Stepwise mutation of a nanobody against an SCP2 domain-containing protein

The target was an SCP2 domain-containing protein from unclassified Chloroflexota, possibly a single domain of it.

Target sequence: MAEELTIEELMKRMPKAFLPEKAQGVEAVIQFHFTGGEAGDWYAAIAGGACSVDRGRRDNPTLAVTVDEQDWISIIGGKLNAMSAFAEQRLKLKGDLGLAMKMMGYFKL

Starting nanobody, numbered sequentially along the chain: QVQLVESGGGLAQAGGSLRLSCAASGRTSIIYYMAWFRQPPGKEREFVAAGDVYGPATYYADSVKGRFTISRDNAKNTVYLQMNSLKPEDTAVYYCAALVRDDDPGVEYKVYWGQGTQVTVSS

Predicted structure:
């Protein structure tokens, strides 16, 4: 992408991209630890058919994701396959792996 | 803790078919997904397909949707990749992967890999 996207812009987009019909009954907190820049920690909370996103850390997240900022931008932009990134340790996951696999479908690309 | 053995690779003509198998052994109860990846010549390893061990969910890379089908036999802890309508660009080393977690909360998820099986598709 010629214009640079920021992690803040991408994370604030998540609630608008959320597909409640794909996540019925889901209650989860996804913690993001972004590396390689200054974005730091963000979390997404899914509950009651809604998704909210804020900076910071939540205790006991359902899933924690550690990923370089550029890799995350590439994943969201379709240039890097998320499964490939996970398999090559560029996207590190802790917690509920089943949620990690399913949440790909909770958001429109 | 998990061992994966691929088989079924080989030489195929464009338009042909191959079926890959991947048998899992060892501590297979921690496997959540079985997957196929491939590494084309001179390129990075890329995702092909994955299947949920405990449910019906399957996932495919766009480049193989409609041509490849992942399936599994849970009694044998074996996953299959049926590859139809093969193209020269499907030429790669195909790797089986097991996506696993520890039973304890907060532990990292890991990927276990097979040794790979060569698929060569000629025109």
């Amino acid at each position: 992408m010629a214009e640079e996207l920021t992690i803040e812009e991408l994370m604030k987009r998540m609630p608008k991209a959320f597909l409640p019909e794909k996540a019925q009954g889901v209650e989860a907190v996804i913690q993001f630890h972004f590396t390689g820049g200054e974005a730091g920690d963000w979390y997404a909370a899914i509950a009651g058919g809604a998704c909210s996103v804020d900076r910071g850390r939540r205790d006991n997240p359902t899933l924690a994701v550690t990923v370089d900022e550029q890799d995350w931008i590439s994943i969201i932009g379709g240039k890097l396959n998320a499964m490939s990134a996970f398999a090559e340790q560029r996207l590190k996951l802790k917690g509920d792996l089943g949620l990690a696999m399913k949440m790909m479908g909770y958001f429109k690309l | 803790q998990v061992q994966l053995v691929e088989s079924g690779g080989g030489l195929a003509q464009a338009g042909g078919s191959l079926r890959l198998s991947c048998a899992a052994s060892g501590r297979t109860s921690i496997i959540y997904y079985m997957a196929w990846f491939r590494q084309p010549p001179g390129k990075e390893r890329e995702f092909v397909a994955a299947g949920d061990v405990y449910g019906p969910a399957t996932y495919y890379a766009d480049s193989v949707k409609g041509r490849f089908t992942i399936s599994r036999d849970n009694a044998k802890n074996t996953v299959y990749l049926q590859m139809n309508s093969l193209k020269p660009e499907d030429t790669a080393v195909y790797y089986c992967a097991a996506l696993v977690r520890d039973d304890d909360p907060g532990v990292e998820y890991k990927v276990y890999w097979g040794q790979g099986t060569q698929v060569t598709v000629s025109s």

All structures and outcomes described here were computed, and none rests on a binding measurement.

The first step combined Tyr33→His in CDR1 with Gly106→Ala and Glu108→Arg in CDR3. Tyr33 had packed on the target's Met101, Glu108 had grazed its Leu93 and Lys94, and Gly106 had no steady contact. The variant was inferior by the score to the parent sequence, meaning the best design so far. It could not be placed reliably on the target, and no single mutation could be blamed.

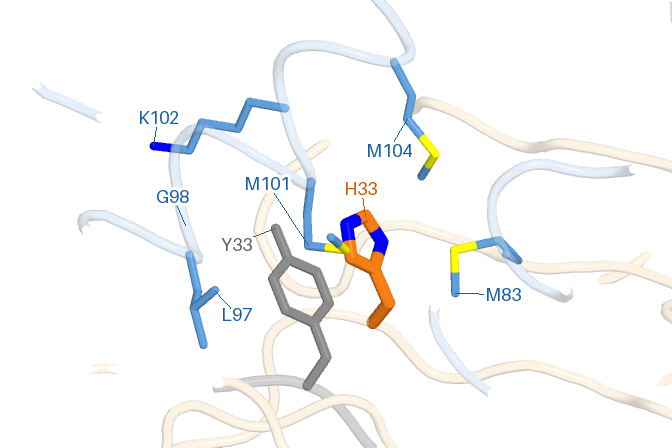
Tyr33→His near target Leu97, Gly98 and Met101, with the old side chain in gray, the new one in orange and target residues in blue. Only one of the repeated predictions is pictured each time, with dashes for its possible hydrogen bonds; the discussion ignores those that don't recur across predictions.

The second step introduced Tyr59→Phe in CDR2 and Val107→Trp and Lys110→Val in CDR3. Tyr59 had rested on target Met101, Val107 had brushed target residues Leu93 to Gly95, and Lys110 had no consistent partner. The prediction was essentially unchanged, and the parent was retained. Phe59 packed on target Met101 and Lys102, Trp107 on Lys94, and the nanobody's Leu99 reached Leu97. The added packing brought no net benefit, although the Tyr59 hydroxyl appeared dispensable.

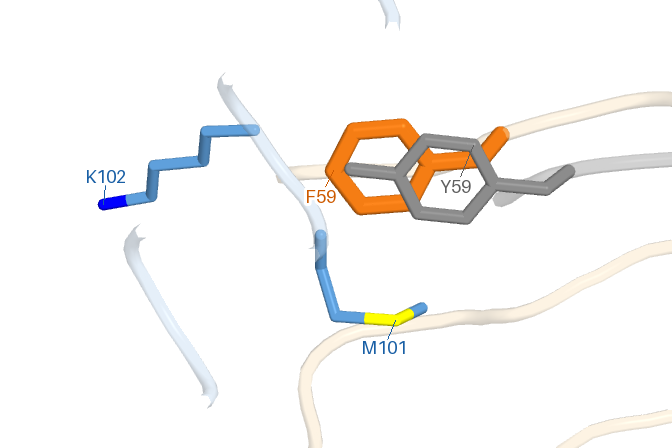
Tyr59→Phe beside target Met101 and Lys102.

Next came Ala50→Ser and Tyr59→Val in CDR2, with Tyr109→Ala in CDR3. Target Met101 had been touched lightly by Ala50 and more fully by Tyr59. Tyr109 had packed on target Phe86, Leu93 and Leu97 and hydrogen-bonded to the Gly95 backbone. Together the mutations were predicted to weaken binding. No dependable pose emerged, plausibly because two aromatic rings had been removed from a largely nonpolar interface.

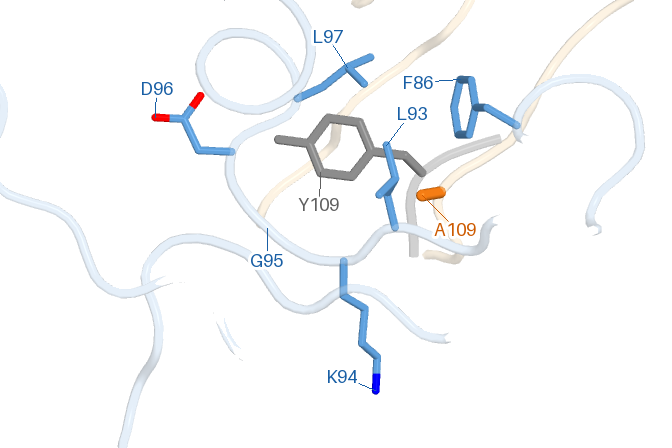
Tyr109→Ala near target Phe86, Leu93, Gly95 and Leu97, with the variant superimposed on the parent's pose.

The fourth step paired Tyr33→Gly with Tyr109→Asp, replacing the tyrosines that lay against target Met101 and Phe86, respectively. This variant came out behind in the prediction, and its placement was uncertain. Glycine offers no side chain for packing, and aspartate would carry a charge toward hydrophobic residues, so either could have contributed.

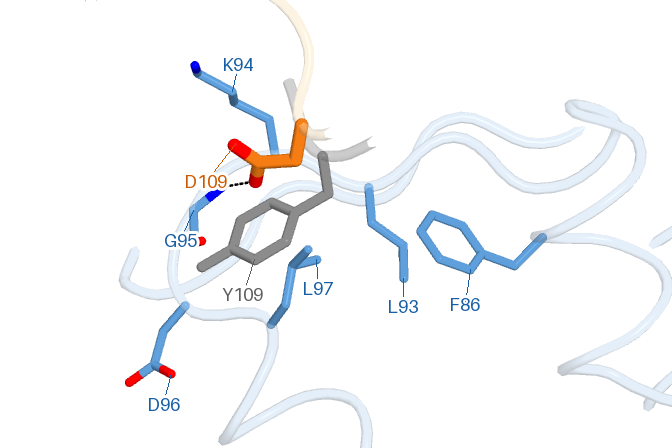
Tyr109→Asp beside target Phe86, Leu93 and Leu97.

Tyr33→Leu was then tested alone, again altering the CDR1 contact with target Met101. The variant was about level with the parent by the score and was not adopted. Leucine might preserve some nonpolar packing against methionine, but without a trustworthy pose this remained conjecture.

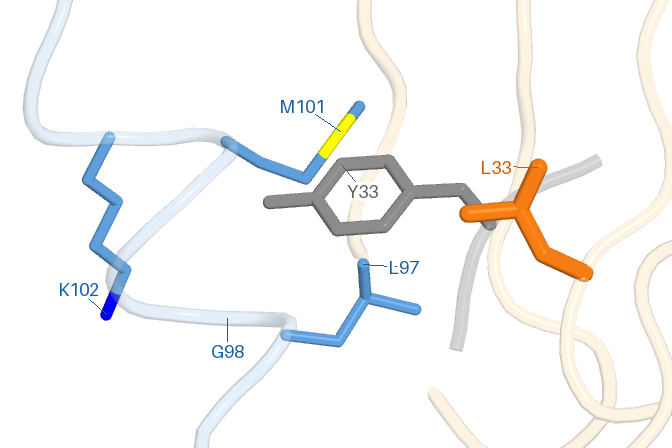
Tyr33→Leu near target Leu97, Gly98 and Met101.

The sixth step, Val107→Pro, concerned a CDR3 residue only marginally in touch with target Leu93, Lys94 and Gly95. It was computed to be unfavorable, and the complex was poorly defined. Since so little direct contact was at stake, proline probably acted by restricting the backbone of the loop.

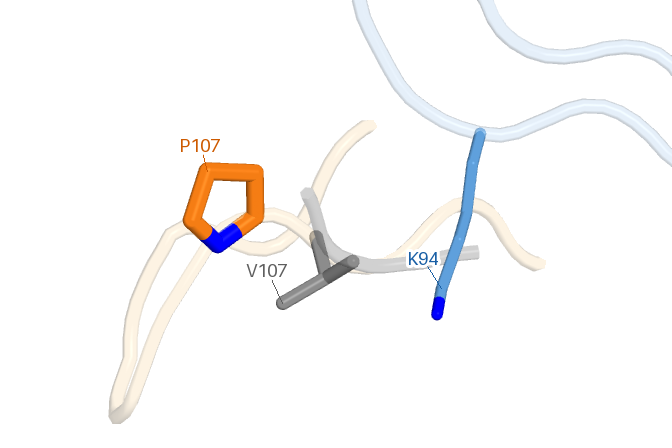
Val107→Pro near target Lys94, with the variant overlaid on the parent's pose.

Another lone CDR3 mutation, Leu99→Glu, replaced a side chain that had packed on target Phe86. It was predicted to weaken binding. No reliable pose was obtained, but the likely cause was the cost of stripping water from a carboxylate to set it against a phenyl ring.

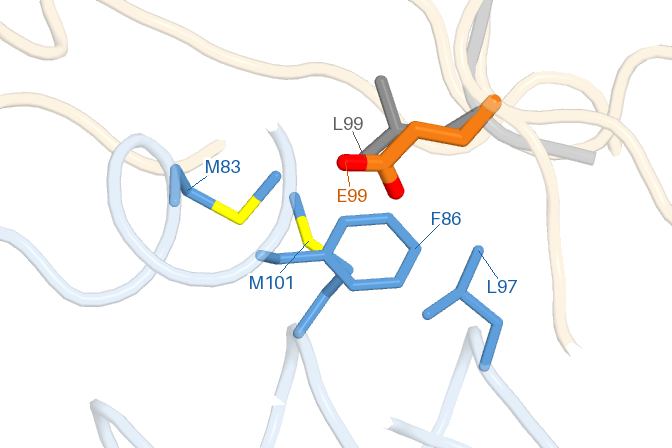
Leu99→Glu among target Met83, Phe86, Leu97 and Met101.

In the eighth step, Gly106→Gln and Val107→Ile were made together in CDR3. The glycine had lacked a steady contact, and the valine had skimmed target residues Leu93 to Gly95. The pair was superior by the score and was carried into a new parent sequence. Both new residues merely grazed target Lys94, which did not explain the gain. Replacing a flexible glycine may have steadied the loop, though the two mutations were not separated.

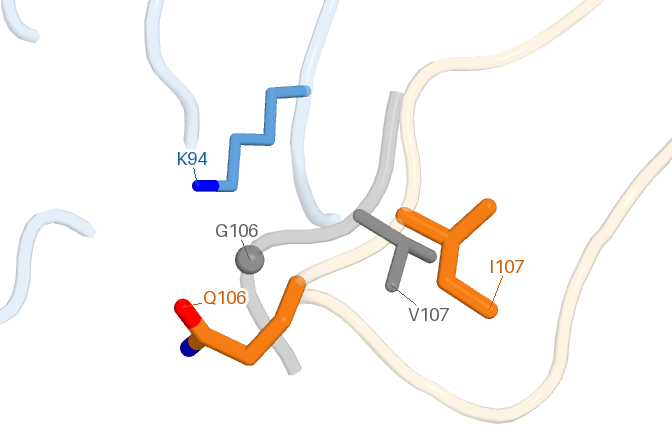
Val107→Ile and Gly106→Gln beside target Lys94.

The ninth step brought Tyr33→Asp together with Pro105→Thr and Tyr109→Arg in CDR3. In the new parent, Tyr33 still lay on target Met101, and Pro105 shared a backbone hydrogen bond with target Gly95. Tyr109 packed on target Phe86, Leu93, Gly95 and Leu97, hydrogen-bonding to the backbone of the last three. The variant fell far behind in the prediction and had no well-defined pose. Two charges at nonpolar contacts, and perhaps a loosened loop, were plausible causes.

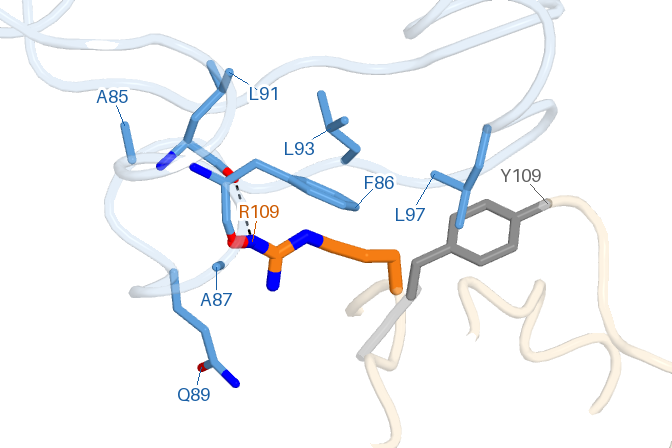
Tyr109→Arg near target Phe86, Ala87, Leu93 and Leu97.

Tyr32→Phe and Tyr33→Asn in CDR1 were next combined with Tyr109→Glu. Tyr32 had no persistent contact in this parent, whereas Tyr33 met target Met101 and Tyr109 covered target Phe86 and the stretch from Leu93 to Leu97. The set was computed to be unfavorable. Its pose was again unresolved, and both the charge at 109 and the small polar residue at 33 may have suited these surfaces poorly.

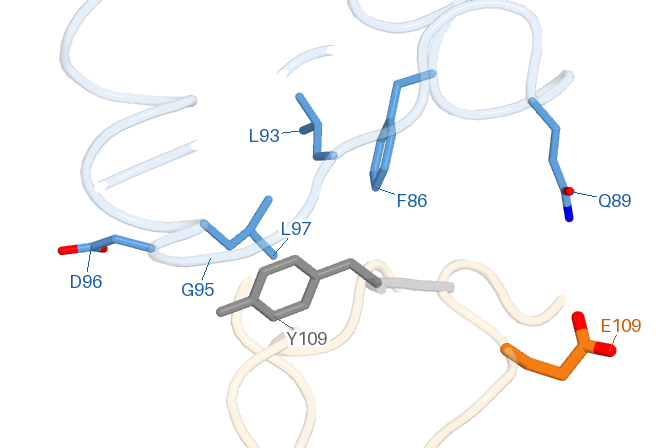
Tyr109→Glu near target Phe86, Leu93, Gly95 and Leu97, with the variant superimposed on the parent's pose.

The eleventh step shortened two side chains through Ala50→Gly in CDR2 and Val100→Ala in CDR3. Ala50 had made slight contact with target Met83, and Val100 had no regular partner. The result was greatly inferior by the score, with no credible placement on the target. The former contacts could not account for so large an effect, suggesting that one or both residues supported the nanobody's own structure.

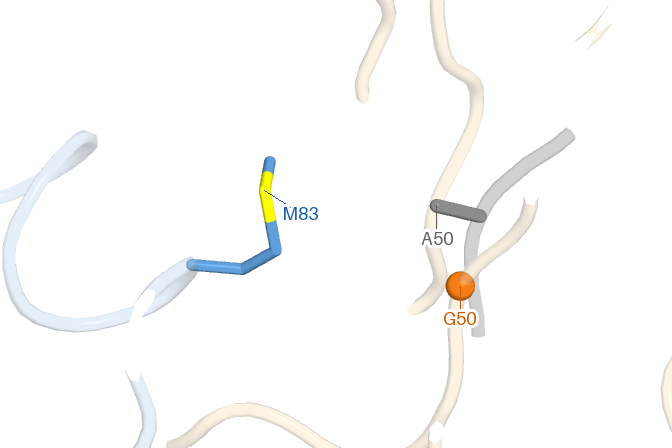
Ala50→Gly near target Met83.

The twelfth step comprised Tyr32→Lys in CDR1 and Arg101→Gln and Tyr109→Asn in CDR3. Neither Tyr32 nor Arg101 had engaged the target steadily, while Tyr109 had packed on Phe86 and bonded to the target backbone at Leu93, Gly95 and Leu97. The combination was predicted to strengthen binding greatly and became the parent sequence.

Asn109 kept the packing on target Phe86 and Leu93 and the hydrogen bonds to Leu93 and Gly95, but relinquished Leu97. Gln101 now packed along target Gly95, Asp96 and Leu97 and hydrogen-bonded to the Leu97 backbone. Lys32 brushed target Leu97, and Tyr33 gained contact with Gly98. Neutral amides can both donate and accept hydrogen bonds, and these two appeared to share the exposed backbone that the tyrosine had served. The credit nevertheless belonged to the three mutations jointly.

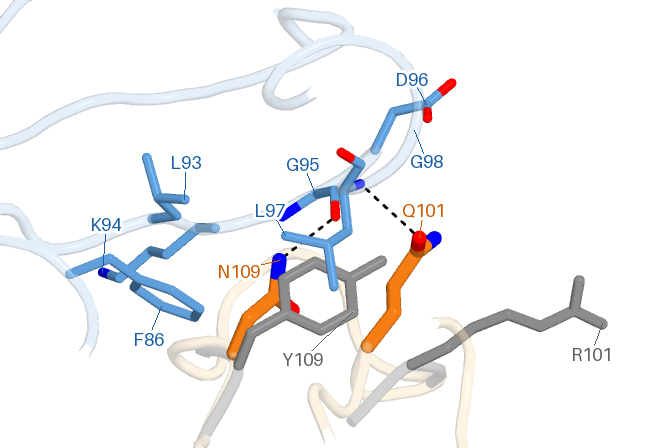
Tyr109→Asn and Arg101→Gln alongside target Phe86 and residues Leu93 to Gly98.

Three CDR3 mutations followed: Leu99→Pro, Lys110→Ser and Val111→Ile. Leu99 and Val111 had packed on target Phe86, which Lys110 only just reached. The variant came out behind in the prediction. All three replacements kept similar contacts with Phe86, leaving the decline unexplained by contacts alone; proline may have strained the loop or fitted the ring less well.

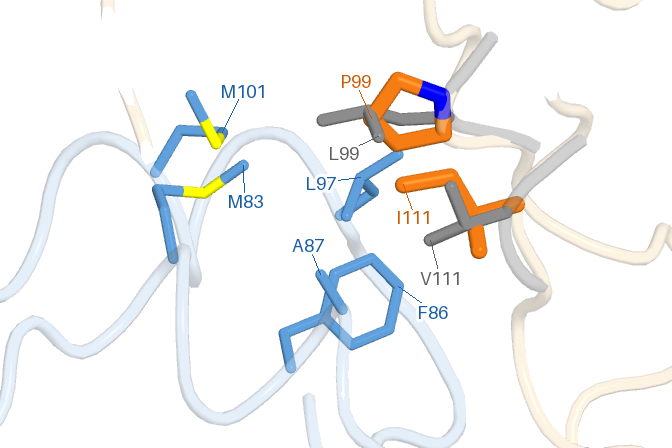
Leu99→Pro and Val111→Ile near target Met83, Phe86 and Ala87.

The fourteenth step joined Tyr33→Trp to Asn109→Thr. Tyr33 had packed on target Leu97, Gly98 and Met101, while Asn109 lay on target Phe86 and Leu93 and hydrogen-bonded to the backbone of Leu93 and Gly95. The pair was computed to be strongly unfavorable. Trp33 no longer touched Gly98. Thr109 gained packing on Leu97 and still bonded to Leu93, but lost the bond to Gly95, and the nanobody's Gln101 ceased packing on Gly95 and Asp96. A bulkier ring, a shorter polar side chain, or both had apparently loosened the hold on this target loop.

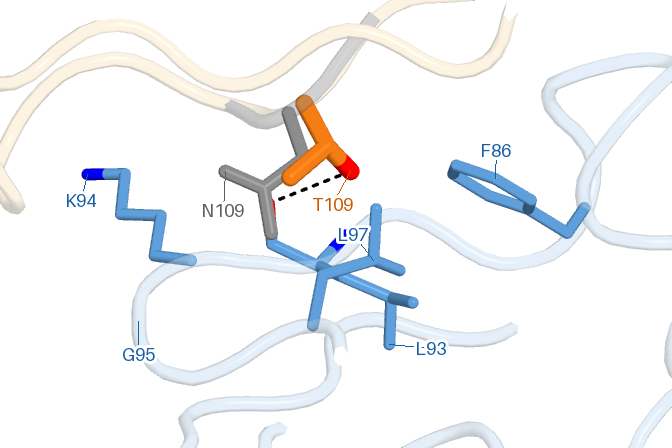
Asn109→Thr beside target Phe86, Leu93, Gly95 and Leu97.

Tyr33→Arg, Ala50→Gly and Asn109→Asp made up the fifteenth step. Tyr33 had covered target Leu97, Gly98 and Met101, Ala50 had grazed Met101, and Asn109 had engaged Phe86, Leu93 and Gly95. These mutations were predicted to weaken binding severely. The nanobody adopted a different pose, with Arg33 on target Met83, Gly50 out of steady contact, and Asp109 against target Lys22 and Lys102, forming a salt bridge with Lys22. Aspartate resembles asparagine in shape but cannot donate a side-chain hydrogen bond, which may have helped to displace it from the original site.

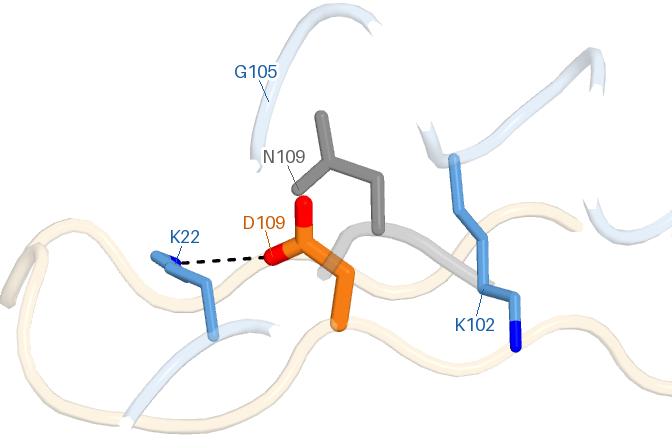
Asn109→Asp near target Lys22 and Lys102, with the parent nanobody superimposed on the variant's pose.

The sixteenth step was Val100→Thr alone, at a CDR3 position in faint contact with target Leu97. It was superior by the score and was retained. Thr100 itself still only grazed Leu97, but its surroundings changed. Lys32 now packed on target Leu97, and Gln101 and Asn109 gained hydrogen bonds to the target backbone at Gly95 and Lys94, respectively. Gln101 lost its packing on target Asp96, and Gln106 and Glu108 lost contacts with target Lys94. Threonine keeps valine's branched shape while adding a hydroxyl, and probably acted indirectly by adjusting the loop.

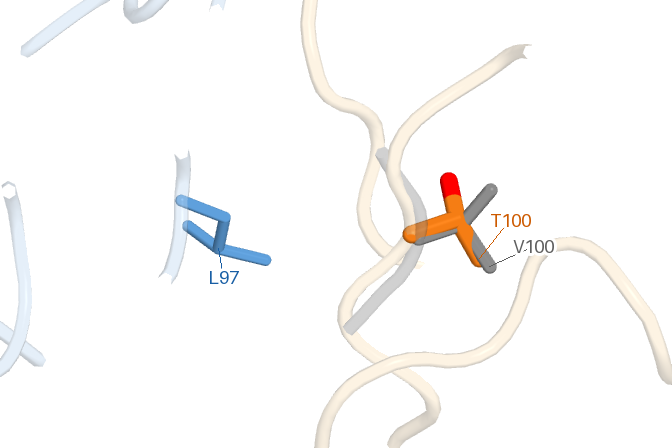
Val100→Thr beside target Leu97.

This variant was the best overall, far ahead of the starting nanobody in the prediction and with a confidently modelled interface. It carried Tyr32→Lys, Val100→Thr, Arg101→Gln, Gly106→Gln, Val107→Ile and Tyr109→Asn.

Final sequence: QVQLVESGGGLAQAGGSLRLSCAASGRTSIIKYMAWFRQPPGKEREFVAAGDVYGPATYYADSVKGRFTISRDNAKNTVYLQMNSLKPEDTAVYYCAALTQDDDPQIENKVYWGQGTQVTVSS

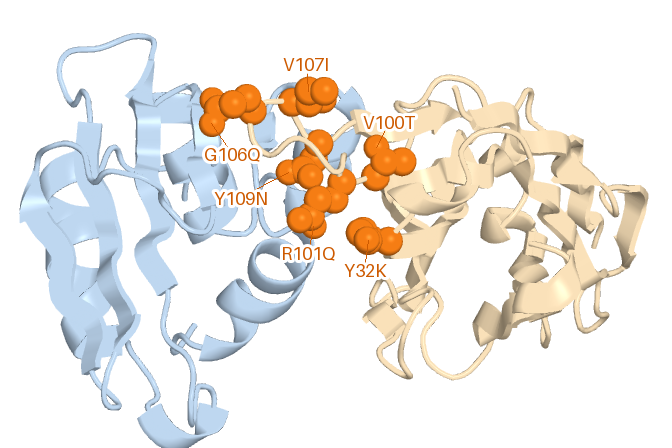
The final complex, with the target in pale blue, the nanobody in pale orange and side chains differing from the start as orange spheres.

Taken together, the predictions favored nonpolar cover for the target's helices and neutral hydrogen-bonding partners for the backbone between them. Leu99 and Val111 of the nanobody covered target Phe86, Tyr33 and Tyr59 covered Met101, and Tyr33 and Lys32 met Leu97. Leucine at 33 and phenylalanine at 59 appeared tolerated, though the former lacked a reliable pose. In the unmutated framework, Phe37, Phe47 and Trp113 packed over target Met83 and Ala87, and Arg45 formed a salt bridge with target Glu88. The target backbone from Leu93 to Leu97 was best served by the amides Gln101 and Asn109, with branched threonine at 100.

The predictions disfavored a charge at nanobody position 99 and proline at 107. Variants with charged residues at 33 or 109, or glycine at 50, also consistently fared worse, although those mutations were always accompanied by others. Extra packing or a new salt bridge was not sufficient in itself, and the largest computed gain came with hydrogen bonds to the target backbone while the surrounding hydrophobic contacts were largely preserved.